The target is the ATPase/histidine kinase/DNA gyrase B/HSP90 domain protein from Candidatus Giovannonibacteria.

Target sequence: MKKILIIDDDRDFSRLLIGLLSKKYKIFAAYDGEEGLLKTNEIKPDLIILDLKMPKMNGIEFLKKIQTGNQTGELPIPILIVSNLDDTEKISEGIALGVRGYIIKSEENFLTIEQDIDRILL

Starting nanobody, numbered sequentially along the chain: QVQLVESGGGLVQAEGSLRLSCLVSGDISDNYLMGWYRQAPGKQREFVARIFTEELPYYADSVRGRFTISKDNSKKTLYLQMGSLQPEDTAVYYCRLIYGKLYWGQGTQVTVSS

The two are predicted to dock like this:
Amino acid sequence: MKKILIIDDDRDFSRLLIGLLSKKYKIFAAYDGEEGLLKTNEIKPDLIILDLKMPKMNGIEFLKKIQTGNQTGELPIPILIVSNLDDTEKISEGIALGVRGYIIKSEENFLTIEQDIDRILL
Amino acid sequence: QVQLVESGGGLVQAEGSLRLSCLVSGDISDNYLMGWYRQAPGKQREFVARIFTEELPYYADSVRGRFTISKDNSKKTLYLQMGSLQPEDTAVYYCRLIYGKLYWGQGTQVTVSS
């Protein structure tokens, strides 16, 4: 069963995603970038769903840490960004760092999110 | 300075097709996210489709299967192929770019008659 790590400080959003995806995938959660980094190393997930705005270590800082730890300078795990439209500078930075895709919360429903995850993992 | 210019709108009969284009002018890298939005009279602007350099398109449920978004990086142009058009698709269609900040085009009118 493929493993997904959700890194998002919005506990309600994380809970909804876990409910949606737990039939198909083994789901893990982290609620800030520092916890996310530790769990990435421990779990070695097949996909990371990453929020850009988080306490302690934001999503861009997380991406840079994961990229720096990879000798190629590329992201070692496919990453889907989750964001709102109020952070377009970080959205652009995430694209430049080579994330696999984007979920804009105001533009997506949960069926579309599941379909995108299935496209990446299956 | 970055600018977006939509074209390809017009009047079409129901079940017809149109192709919209959005030309990005200005010096930008290929690291951008683009999409199409529309606004019908008296309604709020709504998402239609989104794409970035990864070729993973996203569609609103109302257009899935009928519309196809695509991008030509060499021409810096975003496309929306619209098929099986219905009167409820009548709207001003806007191109949106995220590149450091949010950019909107001026819109192109699509009118679908019954």

All structures and binding effects here are computed predictions, not measurements.

Does G100→F increase binding, decrease it or leave it unchanged? The binder's G100, in CDR3, hydrogen-bonds through its backbone to target T88, E89 and S92.

Result: Predicted binding is about unchanged. F100 keeps the T88 and S92 bonds and rests against S92, but loses the E89 bond, perhaps an even trade. The starting design remains the reference.

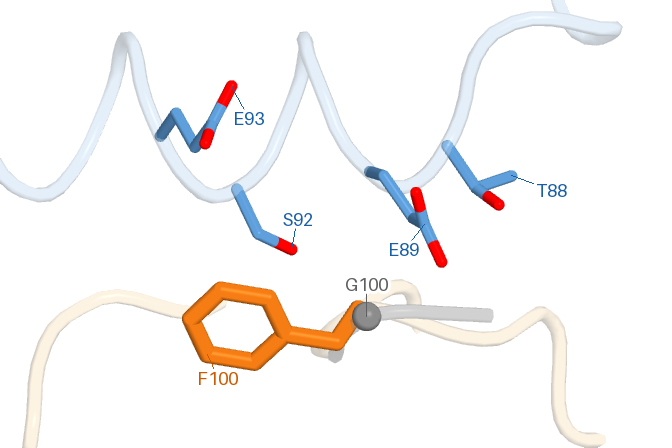
G100→F beside target T88, E89, S92 and E93, with the old residue gray, the new one orange and the target blue. Each close-up shows one of several predicted models, with close polar atoms joined by dashes; only those that persist from model to model count as bonds in the text.

Should I worry about L33→W + F52→G + L102→Y? The binder's L33 grazes target I91, I95 and I104, its F52 lies against R100 and G101, and its L102 meets T88.

Result: Yes, binding is predicted to worsen. No reliable pose emerges, so lost packing and added bulk cannot be separated as causes.

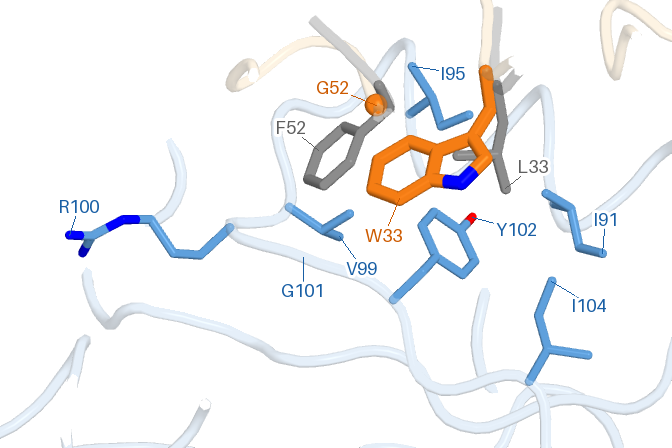
F52→G and L33→W laid onto the earlier pose, near target I95, R100, G101 and I104.

Would L56→Y be a step backward? This CDR2 leucine only brushes target R100, D116 and R119.

Result: No, in the model it is more like standing still, and the reference stays. Y56 packs against target R119, but packing slips elsewhere, possibly cancelling the benefit.

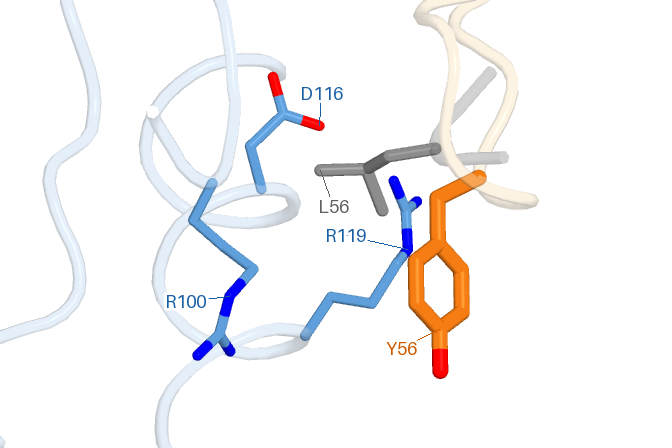
L56→Y beside target R100, D116 and R119.

Is G100→Y a gain or a loss? It replaces the same glycine whose backbone bonds to target T88, E89 and S92.

Result: A large predicted gain, and this design becomes the reference. Y100 keeps the T88 and S92 bonds and packs against both E89 and S92, while binder N31 gains a hydrogen bond to the S92 backbone. Since phenylalanine brings no gain, the hydroxyl probably suits this polar helix face, though it forms no evident bond itself.

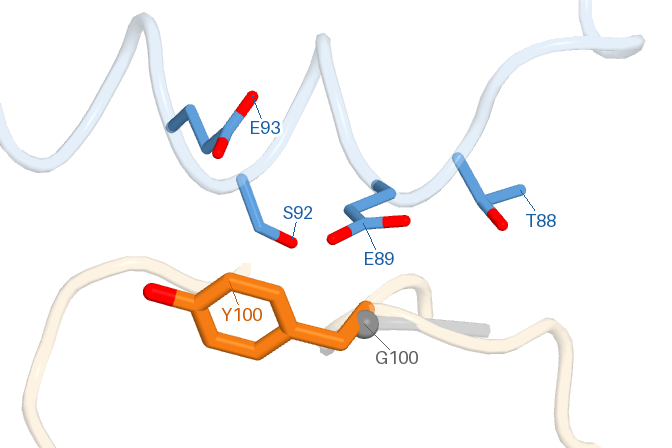
G100→Y beside target T88, E89, S92 and E93.

Does binding rise after N31→T? This CDR1 asparagine bonds to the backbone of target S92 and lies against I95 and A96.

Result: No, predicted binding falls. T31 keeps the packing but loses the bond, perhaps because threonine's polar group has less reach.

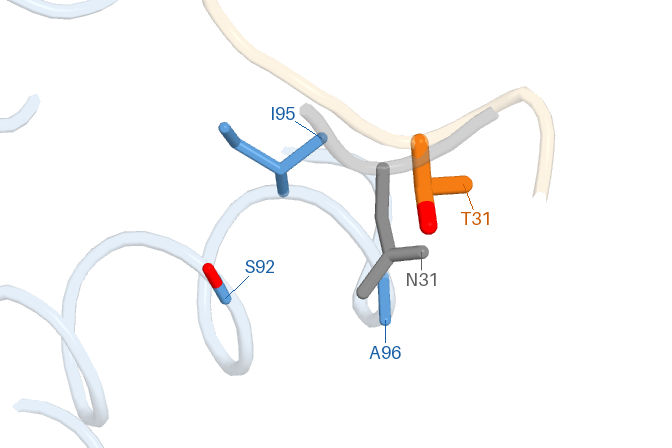
N31→T beside target S92, I95 and A96.

How would you classify the effect of Y58→G? This CDR2 tyrosine bonds to the backbone of target Y102 and packs against E108 and D116.

Result: Predicted binding increases, making this the reference. G58 hardly reaches the target, but binder R50 trades its salt bridge with E107 for one with D116, and binder F47 now meets E108. Removing the ring may let its neighbours settle against this acidic patch.

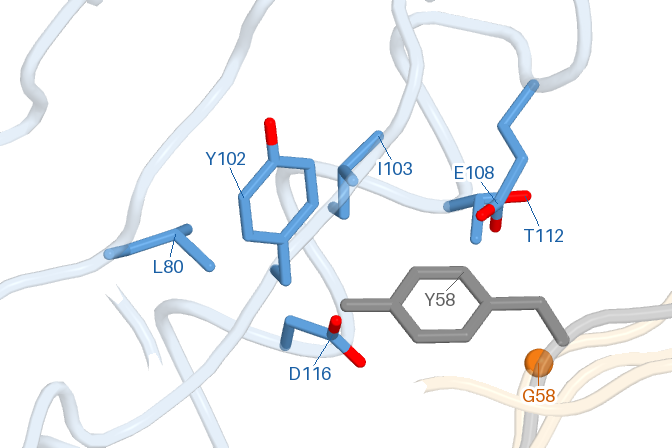
Y58→G near target Y102, E108, T112 and D116.

Is F52→Y + E55→P + Y100→W cause for concern? In the reference, F52 covers target I95 and V99 through Y102, E55 grazes R119, and Y100 engages T88, E89 and S92.

Result: Yes, binding is predicted to worsen sharply. Y52 packs only against target G101, P55 has no stable contact, and W100 loses the T88 bond and shifts toward E93. Both aromatic sites seem disturbed, but no single change can be blamed.

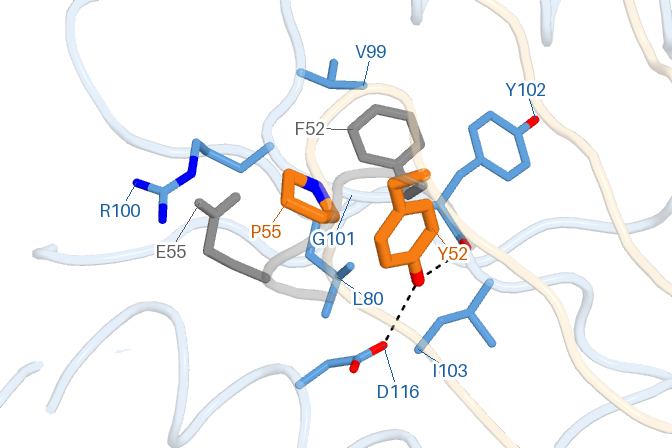
F52→Y and E55→P near target V99, R100, G101 and Y102.

Would T53→N + E55→D + P57→A set the binder back? Within CDR2, T53 has no lasting contact, E55 grazes target R119, and the backbone of P57 bonds to R119.

Result: No, it is a predicted step forward and the new reference. D55 forms a salt bridge with target R100 and takes over the backbone bond to R119, while N53 and A57 make only glancing contact. Binder L56 also settles against R100. A better fit to these arginines is plausible, though the credit belongs to the changes together.

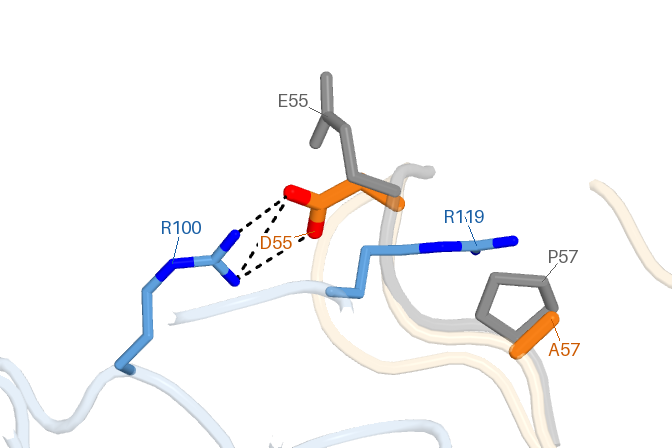
P57→A and E55→D beside target R100 and R119.

Would you call N31→T + R50→Y + L56→D a gain or a loss? The binder's N31 bonds to target S92, its R50 pairs with E108 and D116, and its L56 lies against R100, D116, R119 and I120.

Result: Seemingly a heavy loss, with no dependable pose predicted. Removing a positive charge and adding a negative one near target D116 could be unfavorable, and N31→T has already fared worse alone.

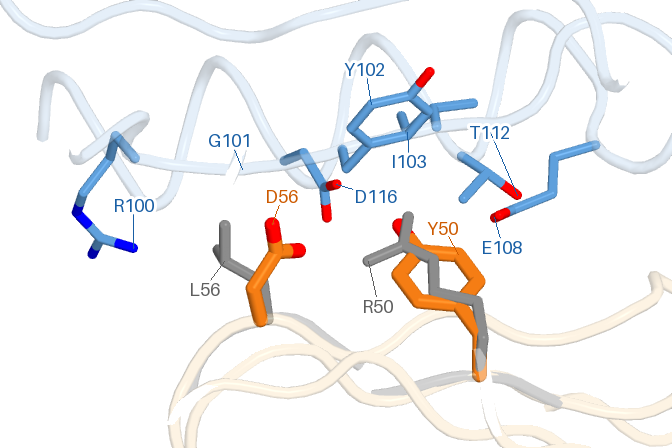
R50→Y and L56→D laid onto the earlier pose, near target R100, E108 and D116.

Does L102→P raise binding? The binder's L102 makes only faint contact with target L85 and T88.

Result: No, computed binding falls. P102 packs against target T88, but binder N31 loses its hold on S92 and I95, and binder R64 its bond to T112. Proline's rigid backbone may shift CDR3 and the pose with it.

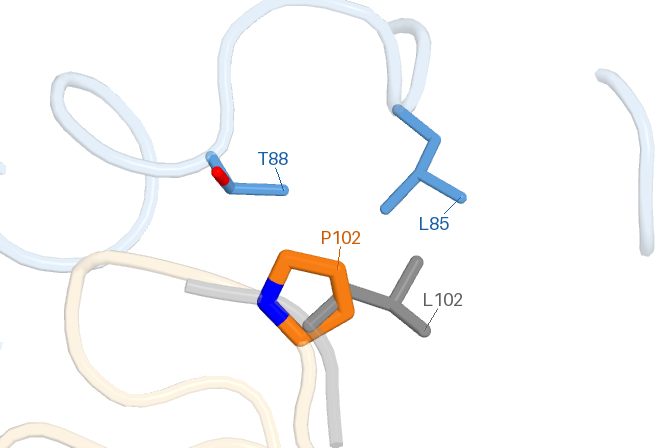
L102→P beside target L85 and T88.

Does I98→T increase binding, decrease it or make no difference? This CDR3 isoleucine sits against target T88 and I91.

Result: Predicted binding decreases. T98 touches the same residues, so the contacts alone explain little. A smaller, polar side chain probably suits the greasy I91 less well.

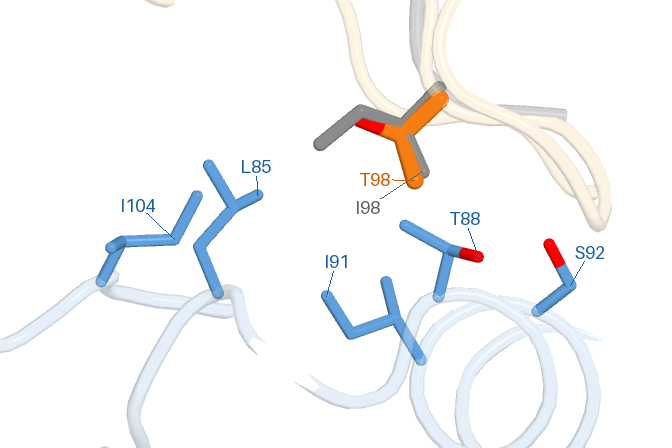
I98→T near target L85, T88, I91 and I104.

Should L33→I + L56→G + R96→K worry me? The binder's L33 packs against target Y102 and I104, its L56 spans R100, D116, R119 and I120, and its R96 forms a salt bridge with E107.

Result: Yes, predicted binding is much worse, and the model finds no convincing pose. Glycine removes the leucine's packing surface, but the two conservative swaps could matter too.

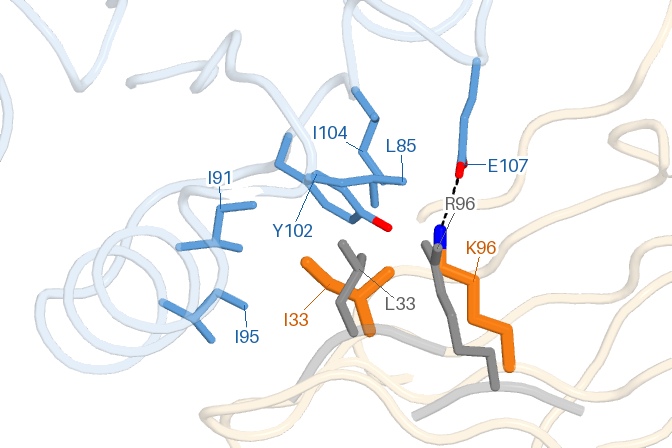
L33→I and R96→K near target Y102, I104 and E107.

Would Y32→V be a backward step? This CDR1 tyrosine just skims target I95.

Result: No, the prediction hardly moves, and the reference stays. V32 has no consistent contact, suggesting a peripheral position. Binder N31 loses its bond to target S92 here too, so that loss alone need not be costly.

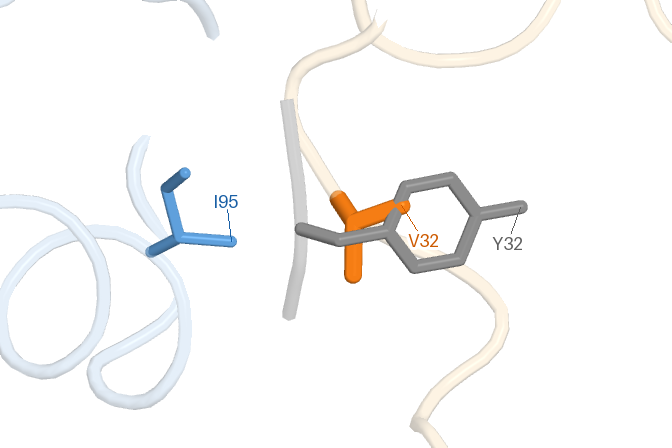
Y32→V beside target I95.

In your view, is R50→T + L56→F + I98→V a gain or a loss? The binder's R50 pairs with target E108 and D116, its L56 rests on the patch around R119, and its I98 meets T88 and I91.

Result: A large predicted loss. The binder adopts a different pose, with T50 grazing target S92 and I95, F56 against T88 and V98 against R100. Losing the salt bridges may unseat it, though that change is not tested alone.

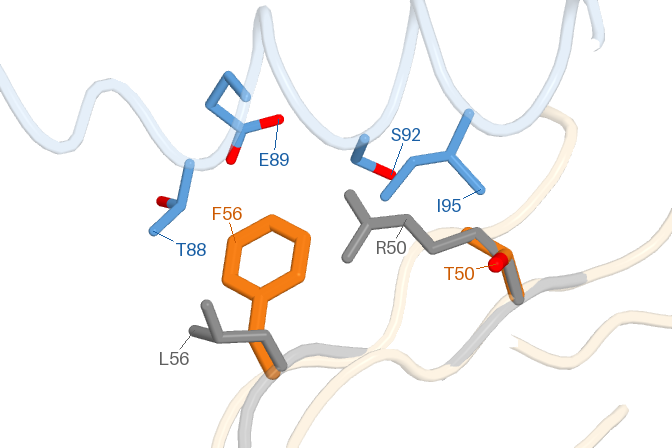
L56→F and R50→T, with the old binder laid onto the new pose, near target T88, E89, S92 and I95.

Does binding go up with F52→S? The binder's ring covers target I95, V99, R100, G101 and Y102.

Result: No, it is predicted to fall steeply. S52 scarcely reaches target G101 and Y102. A small polar group likely cannot replace a broad nonpolar face lying across these residues.

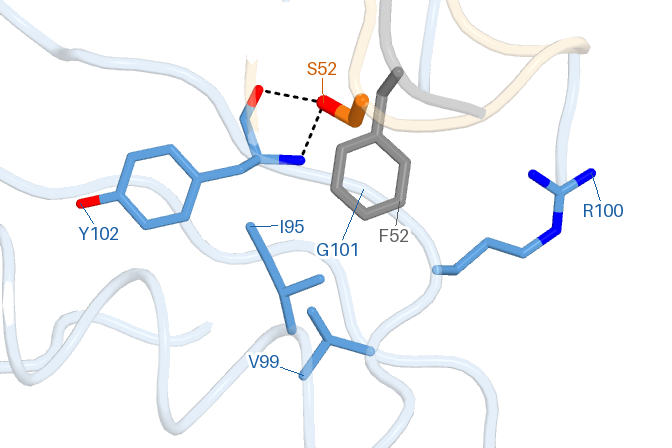
F52→S beside target I95, V99, R100, G101 and Y102.

How would you classify Y99→I for binding? This CDR3 tyrosine only brushes target S92.

Result: Predicted binding decreases greatly. I99 gains a backbone bond to target S92, while binder N31 loses S92 and A96 and binder L56 loses R100. The old residue's slight contact does not explain so large a drop; the tyrosine may support the loop's shape.

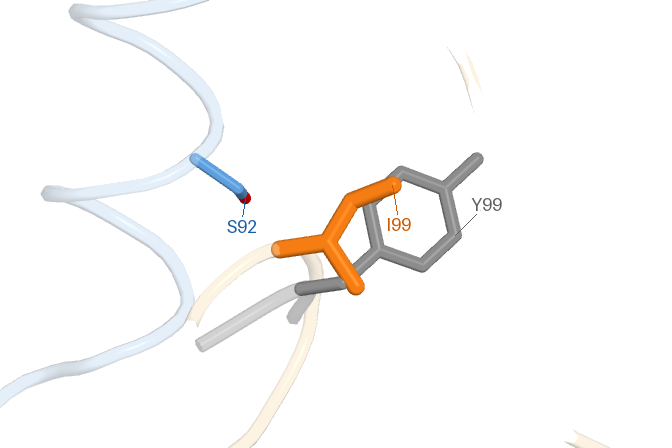
Y99→I beside target S92.

Is there reason to worry about N31→I + D55→E + R96→F? The binder's N31 engages target S92, I95 and A96, its D55 holds R100 and R119, and its R96 pairs with E107.

Result: Yes, binding is predicted to be far worse. I31 loses stable contact, E55 keeps only the backbone bond to target R119, and F96 packs against L85 instead of pairing with E107. The new nonpolar contacts apparently cannot repay the lost polar ones.

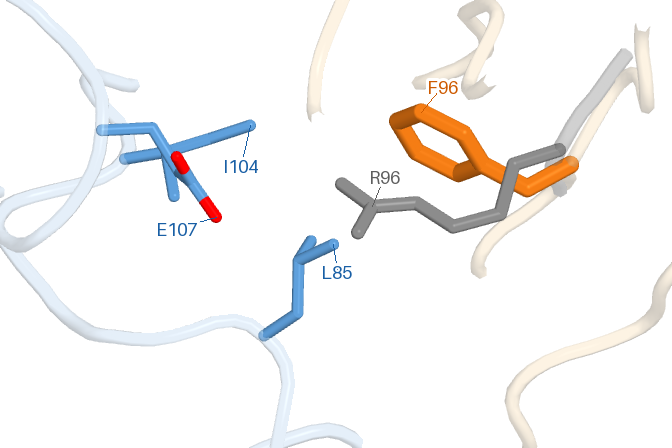
R96→F near target L85, I104 and E107.

The best design overall carries G100→Y, Y58→G and T53→N + E55→D + P57→A. It is predicted to bind far better than the start, with a confidently modelled interface.

Final sequence: QVQLVESGGGLVQAEGSLRLSCLVSGDISDNYLMGWYRQAPGKQREFVARIFNEDLAGYADSVRGRFTISKDNSKKTLYLQMGSLQPEDTAVYYCRLIYYKLYWGQGTQVTVSS

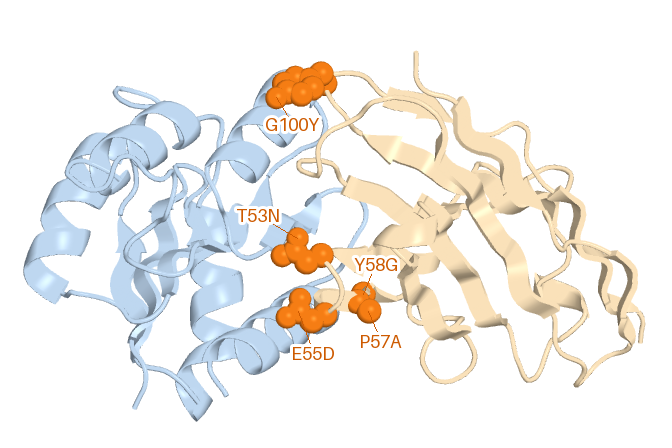
The final complex, with the target pale blue, the binder pale orange and side chains that differ from the start as orange spheres.

What does this target want from a binder? The predictions favor tyrosine at binder position 100, asparagine at 31 and isoleucine at 98 along the target helix from T88 to A96. They favor phenylalanine at 52 across the target's V99 to Y102, and glycine over tyrosine at 58. With less direct evidence, they favor matched charges, binder R50 and R96 facing target E107, E108 and D116 and binder D55 facing target R100, supported by leucines at binder 33 and 56. The framework's Y37, F47, D61 and R64 also contact the target but are never varied.

The predictions argue against small polar replacements at binder 52 and 98, threonine at 31, proline at 102, isoleucine at 99, and combinations that remove the salt bridges. Light contact is no guarantee that a position is free to change: binder Y32 tolerates valine, whereas Y99 and L102 both prove sensitive in the model.